The target is a Fur family transcriptional regulator (ferric uptake regulator) from the Terrabacteria group.

Target sequence: MSISQEKFKQMLKEKGLKVTNQRLLVLEVLACHRDRHMTVEDIYDLVKEDYPDIGLATIYRTVQLLLEMQLVDRISLDDGCVRYEIGEGTSAEKKHHHHHLICRTCGNVQPFKDDWLDRLESHIEEETGFYVLDHELKFYGKCRECLKKTEK

Starting binder sequence: SPSGGRFSDEELARLLLRAMIRRAREDPELARELERVLRRRAAGRSSLEEDIEAMQEALERFFERRRARRAQ

Modelled complex:
Amino acid sequence: MSISQEKFKQMLKEKGLKVTNQRLLVLEVLACHRDRHMTVEDIYDLVKEDYPDIGLATIYRTVQLLLEMQLVDRISLDDGCVRYEIGEGTSAEKKHHHHHLICRTCGNVQPFKDDWLDRLESHIEEETGFYVLDHELKFYGKCRECLKKTEK
Amino acid sequence: SPSGGRFSDEELARLLLRAMIRRAREDPELARELERVLRRRAAGRSSLEEDIEAMQEALERFFERRRARRAQ
């Protein structure tokens, strides 16, 4: 948390932007709710508790900065809502992409990482000479908890 | 515009507009606000800054209405 906050402060300074408590709170809200994928509305409601006069433009601009710094990831769900979560880019060790498993019943979104895609990328490079830089996968289904409810 | 990290007003306006369009079917007042923004743009009578302000205020009022409905 404090490492991500220091990275954010540094990036703001490098871009010539003021470090404000409002911007820091947006990051803190996302960091404190790591198990949620939060909408702009969710973030706005929580930040307004401390800063009642905050405008939506500030939330959107701050979230976009966090996305550019890879401190936050964006995910779009079938419900038409765009959501945000603390990103994998907060770890210096790894820049691997994770995949999302999306429950069609409850909307739960789970990360999934699998070494099989690394093997597929290697195979593509060997067979074609195409150097794979990036990929993204989303899988839709039902989570374990929703399957339990169906059985009952 | 290549921004190396600065979020343009054009990008902000696009995001606000998408948010309004997504929710307009669910809220008649937001639909009227959207229509008003689009008419002013078509007539050439609004700046980008004016559009952003109007859309932001409309969405803020929409979120406040949703919050009030949830509290009931």

All structures and outcomes here are predictions from a structural model, plausible but not verified by experiment.

Step 1 is L15E/R18Q, and the predicted verdict is improved binding over the starting design. In binder helix 1, L15 only rests against target Y60, whereas E15 keeps that contact and adds a salt bridge to target R74. Binder position 18 has no lasting partner before or after, so the new charge pair is the likelier explanation. This variant becomes the reference, the design that further mutations are built on and compared with.

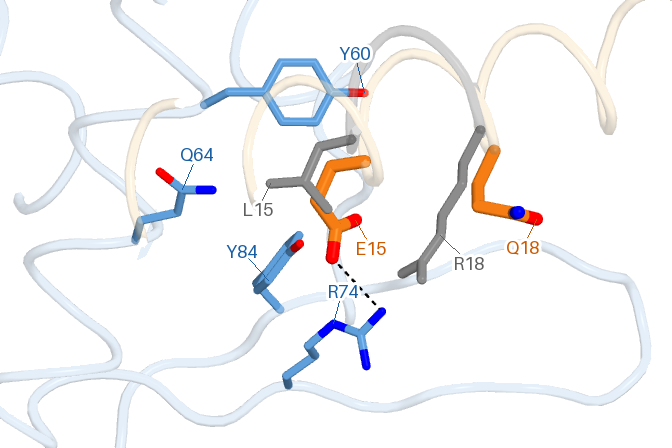
L15E/R18Q with target Y60, Q64, R74 and Y84, showing old side chains in gray, new ones in orange and target residues in blue. Throughout, dashed lines are the polar contacts of just the one model drawn; the text follows the consensus of the predictions, so the two can differ.

Step 2 is R23F/Q56W, for which binding probably deteriorates sharply. In the reference, binder R23 pairs with target E41, while Q56 in helix 3 lies against target L56 and A57 and hydrogen bonds to the A57 backbone. The variant cannot be placed reliably on the target, so crowding by tryptophan and the lost charge pair are only possible causes. Neither mutation is kept.

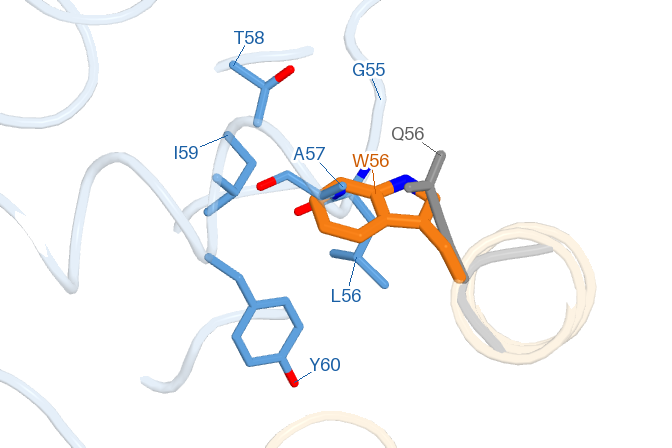
Q56W laid onto the reference pose, with target residues G55 through Y60.

Step 3, A19H/Q56L/R66H, is predicted to show stronger binding than the reference. Binder L56 gives up glutamine's hydrogen bond but extends its packing from target L56 and A57 to Y60. Binder H19 only grazes target Y60, as alanine does, and H66 loses the salt bridge to target E41. Elsewhere, binder F7 gains contacts with target Q64 and L67. Broader nonpolar packing may outweigh the polar losses, though no mutation is isolated. All three enter the reference.

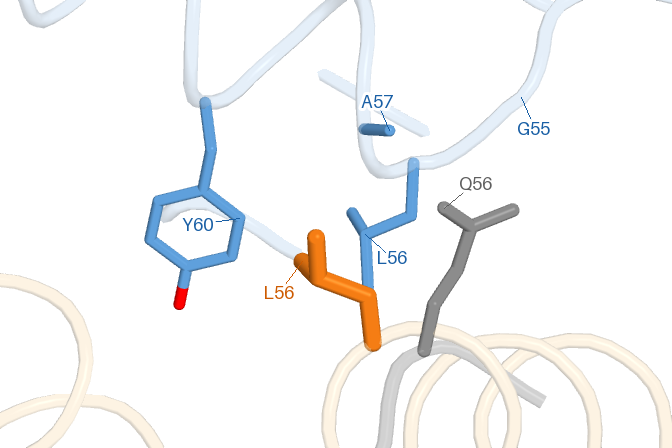
Q56L with target G55, L56, A57 and Y60.

When D9L/E15N is introduced in step 4, the complex is predicted to be much weaker. Both mutations remove acids from helix 1: D9 pairs with target R61, and E15 pairs with target R74 while contacting target V82 and Y84. No dependable pose emerges, but neither neutral replacement can form a salt bridge, which plausibly accounts for the drop. The reference stands.

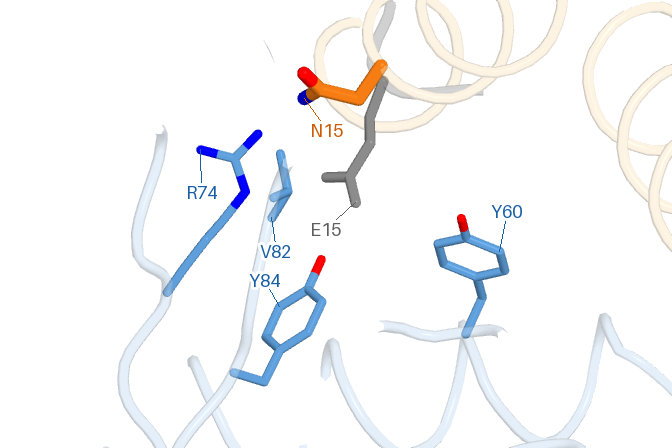
E15N laid onto the reference pose, with target Y60, R74, V82 and Y84.

In step 5, the computed verdict on P2N/F7I/L59M is reduced binding. F7, in the binder's opening loop, packs against target Q64 and L67 and makes a backbone hydrogen bond to Q64; I7 holds none of these. Binder position 2 stays free of the target and position 59 still just brushes target L56, so the missing aromatic ring is the main suspect. The variant is set aside.

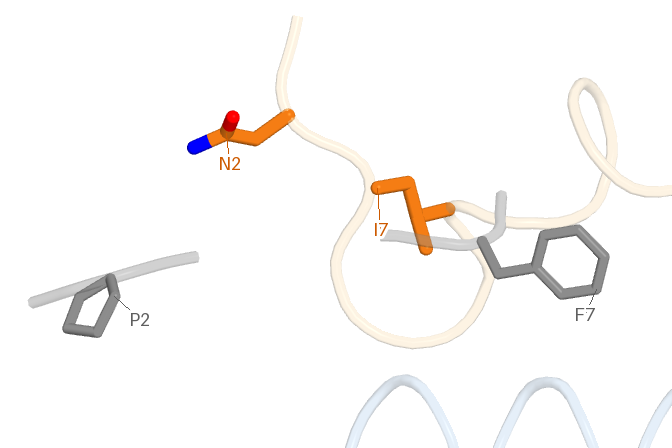
F7I and P2N, with the old binder laid onto the new pose and no target residue near enough to draw.

For the H19E/H66R variant of step 6, binding probably improves. H66 hardly reaches target E41, whereas the restored arginine, longer and positively charged, lies against it and forms a salt bridge. Binder E19 skims target Y60 much as histidine does. The contacts point to R66, although a contribution from E19 cannot be excluded. Both mutations are carried into the reference.

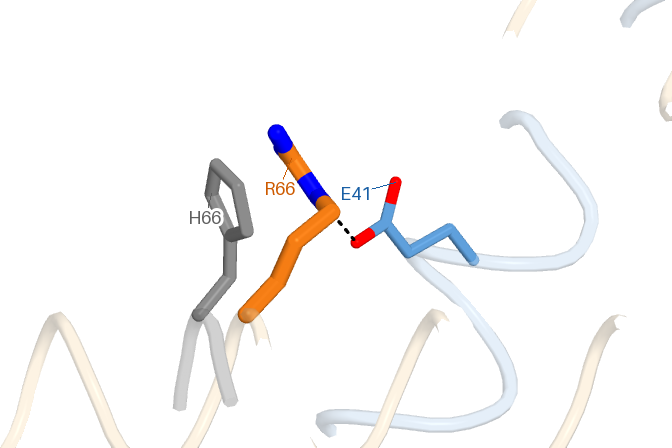
H66R with target E41.

Step 7, R23Y/F63Y, is expected to bind on par with the reference. Binder Y63 covers target E41, Y44 and L56 just as phenylalanine does, suggesting room for the added hydroxyl. Binder Y23 loses the salt bridge to target E41, perhaps at little cost because binder R66 still pairs with that acid. The reference is unchanged.

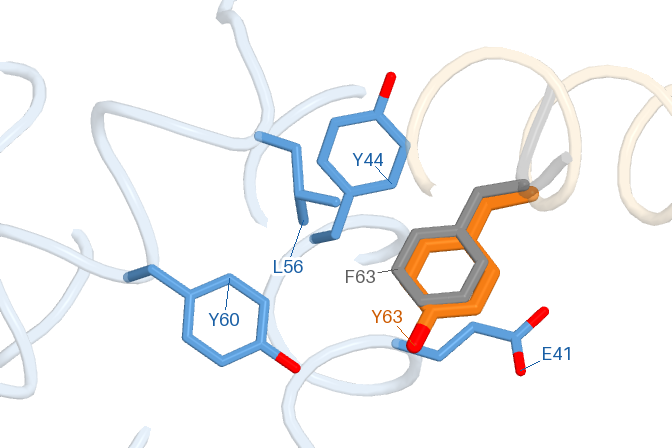
F63Y with target E41, Y44, L56 and Y60.

With F63D/E64R in step 8, the modelled complex is far weaker. Binder D63 contacts target Y44 but gives up the ring's packing against target E41 and L56. Binder E64 hydrogen bonds to target Y44 and pairs with target K48, while R64 finds no stable partner. The bridge from binder E15 to target R74 also disappears. Lost packing and lost charge pairs probably add up, and the mutations are dropped.

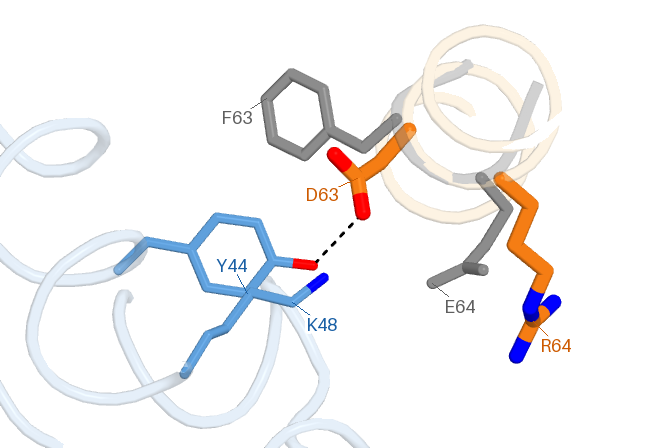
F63D/E64R with target Y44 and K48, the old binder laid onto the new pose.

The predicted verdict on R67Y/R70N, step 9, is greatly reduced binding. Both arginines, near the end of helix 3, form salt bridges with target D45, and R67 also leans on target K48. Y67 makes only glancing contact with that acid and N70 makes none, which suggests that this part of the target needs a positive partner. The arginines stay.

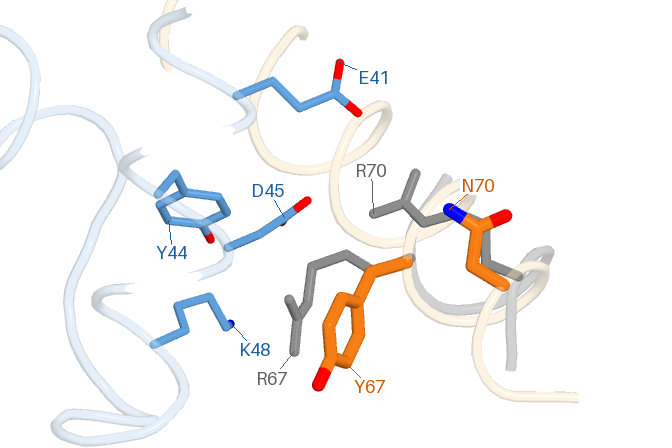
R67Y/R70N with target E41, Y44, D45 and K48.

For L59V/E64F/R70M in step 10, binding probably deteriorates severely. Binder V59 sits more fully against target L56, but F64 trades glutamate's bonds to target Y44 and K48 for a faint touch on K48, and M70 loses the bridge to target D45. Binder F7 also loosens. The added packing apparently cannot make up for these losses, and the reference holds.

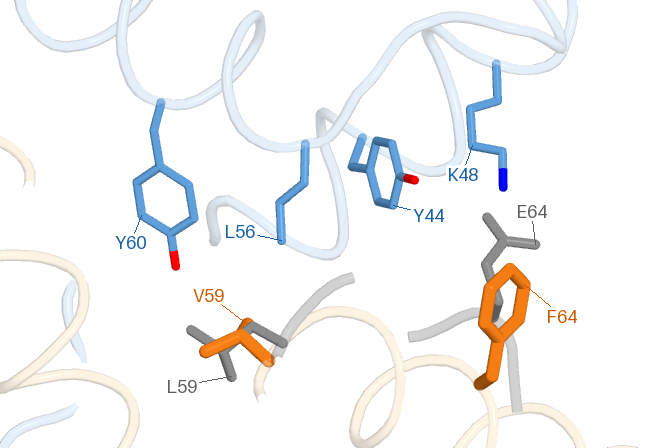
E64F and L59V with target Y44, K48, L56 and Y60.

Step 11, I52D/R67K/R70K, is predicted to show weaker binding than the reference. The lysines retain the positive charge, yet neither keeps its salt bridge to target D45. Arginine's longer reach and broad, hydrogen-bonding tip may therefore matter here. Binder position 52 remains at the fringe of target R61, though an aspartate there could also unsettle helix 3. None of the three is retained.

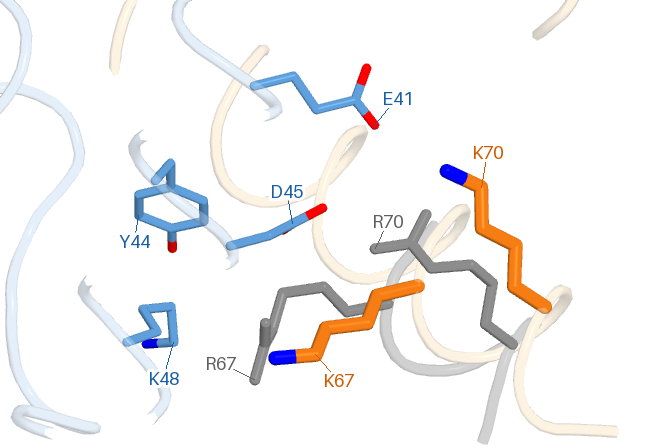
R67K/R70K with target E41, Y44, D45 and K48.

When step 12 introduces E15S/E19A, the complex is expected to be much weaker. Binder S15, short and uncharged, loses both the salt bridge to target R74 and the hydrogen bond to target Y84. Position 19 returns to alanine and remains marginal against target Y60. The loss of E15 is the more likely cause, consistent with step 4, and both glutamates stay in the reference.

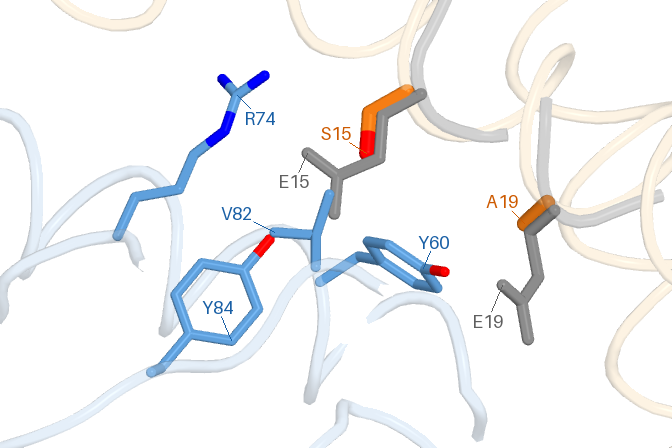
E15S/E19A with target Y60, R74, V82 and Y84.

In step 13, the computed verdict on S3P/S8T is essentially unchanged binding. Both positions lie in the binder's opening loop. Position 3 has no persistent contact as serine or proline, and position 8 only brushes target Q64 either way, so there seems to be little to gain or lose. The reference keeps its serines.

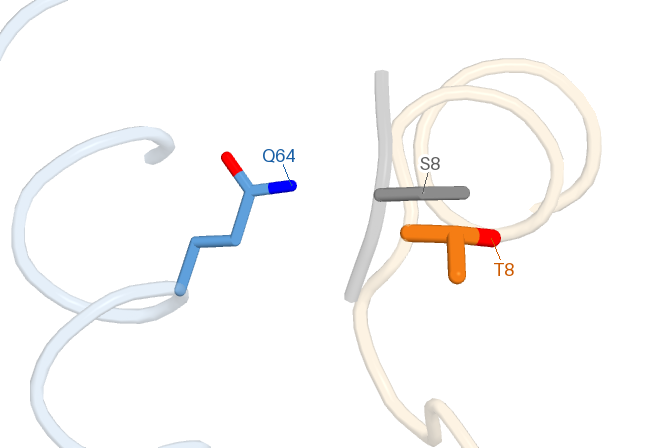
S8T with target Q64.

For the F7S/R66Y variant of step 14, binding probably deteriorates. Binder S7 lets go of target Q64 and L67, and Y66 scarcely meets target E41, with which arginine forms a salt bridge. A new hydrogen bond from binder S8 to target E68 apparently does not compensate. Either mutation could be responsible, and neither is adopted.

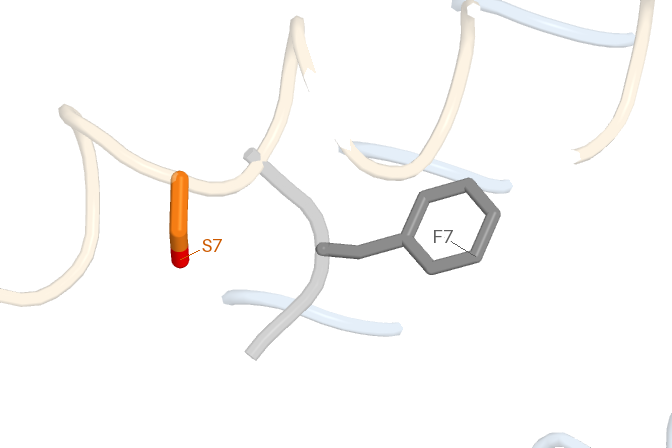
F7S, with the old binder laid onto the new pose and no target residue near enough to draw.

Step 15, S3A/E64R, is expected to bind more weakly than the reference. Binder R64 loses the contacts with target Y44 and puts a positive charge beside target K48, turning an attraction into a likely repulsion. Binder F7 loses part of its hold too. Since binder position 3 has no steady partner and accepts proline in step 13, the charge reversal is the probable cause. The reference stands.

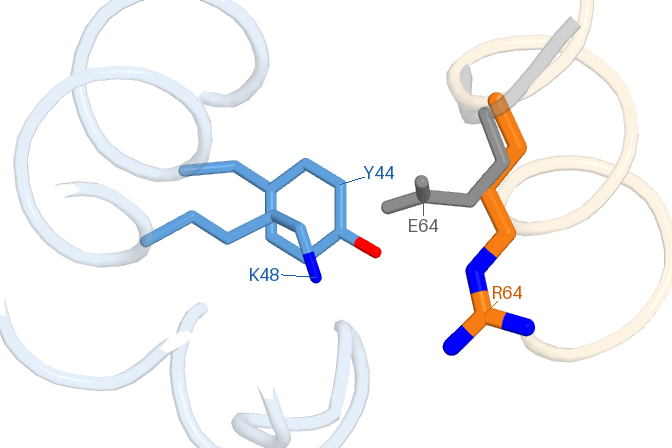
E64R with target Y44 and K48.

When E15A/F63Y is introduced in step 16, the predicted complex is far weaker. Binder A15 loses target R74 and Y84 and merely grazes target Q64. The pose shifts, and binder F7 loses its backbone hydrogen bond and its contact with target L67. Binder Y63 keeps the same partners as phenylalanine and is tolerated in step 7, so suspicion falls on E15A. The variant is set aside.

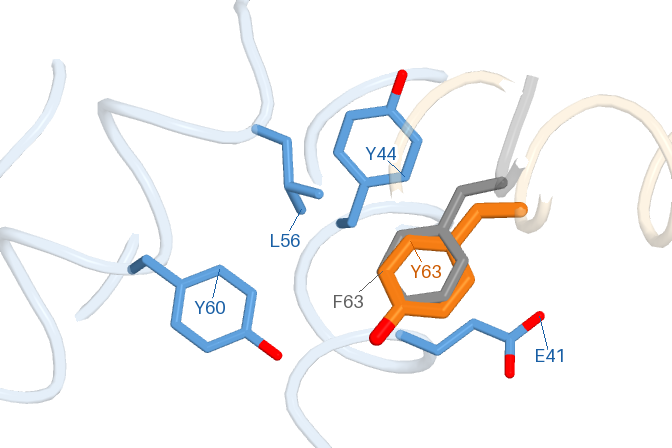
F63Y with target E41, Y44, L56 and Y60.

The modelled verdict on D9F/L16Y, step 17, is sharply reduced binding. Binder F9 forfeits the salt bridge to target R61 and finds nothing in its place. Binder Y16 still rests on target Y60, but nearby L12 comes away from target Y60 and R61. The missing charge, the bulkier tyrosine or both may disturb how helix 1 sits. D9 and L16 remain.

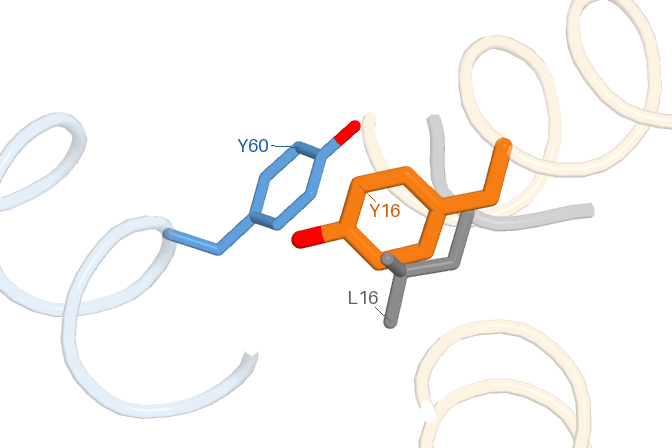
L16Y with target Y60.

For R23Y/F63R/E64R in step 18, binding probably deteriorates greatly. Binder R63 preserves the ring's packing partners and adds salt bridges to target E41 and D45. However, Y23 loses its bridge to target E41, R64 loses target Y44 and K48, and binder L56 no longer packs against target L56. The decline fits the other E64R variants, though the contacts do not fully explain its size. These mutations are not kept.

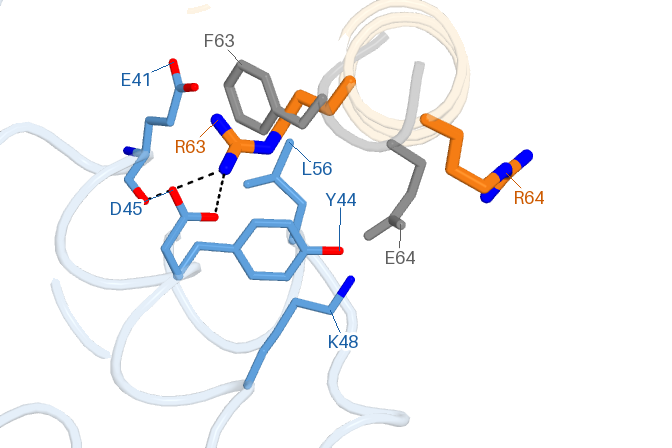
F63R/E64R with target E41, Y44, D45, K48 and L56.

The best design overall is the reference from step 6. It differs from the start by L15E/R18Q/A19E/Q56L and is predicted to bind far better, with a confidently modelled interface.

Final binder sequence: SPSGGRFSDEELARELLQEMIRRAREDPELARELERVLRRRAAGRSSLEEDIEAMLEALERFFERRRARRAQ

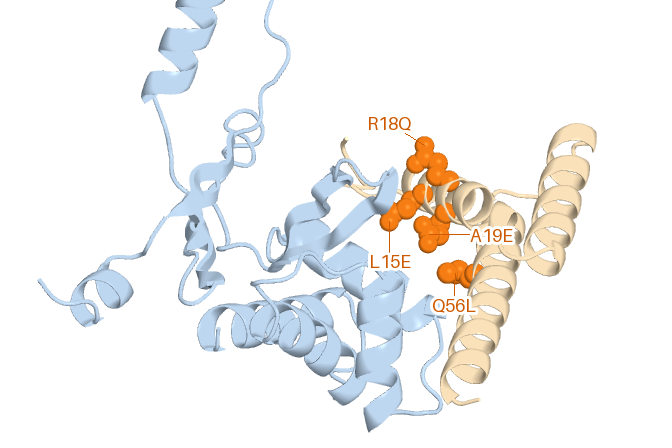
The final complex, with the target in pale blue, the binder in pale orange and the side chains that differ from the start as orange spheres.

The predictions favor a binder that combines nonpolar packing with well-matched charges. Leucines at binder positions 12, 16 and 56 gather around target Y60, with position 56 also covering target L56 and A57. Phenylalanine or tyrosine at binder position 63 suits the surface formed by target E41, Y44 and L56, and phenylalanine at position 7 holds the binder's loop against target Q64 and L67.

Acids are favored at binder positions 9, 15 and 64, facing target R61, R74 and K48 respectively, and the two glutamates also hydrogen bond to target Y84 and Y44. Arginines are favored at binder position 66, opposite target E41, and at 67 and 70, opposite target D45. Binder positions 3, 8 and 23 appear more forgiving.

Because the mutations come in groups, each preference is an inference. On that basis, the predictions argue against removing or reversing those three acids, replacing the helix 3 arginines at the interface with neutral residues (or even lysines at 67 and 70), stripping the rings from positions 7 and 63, and possibly placing a side chain as large as tryptophan at binder position 56.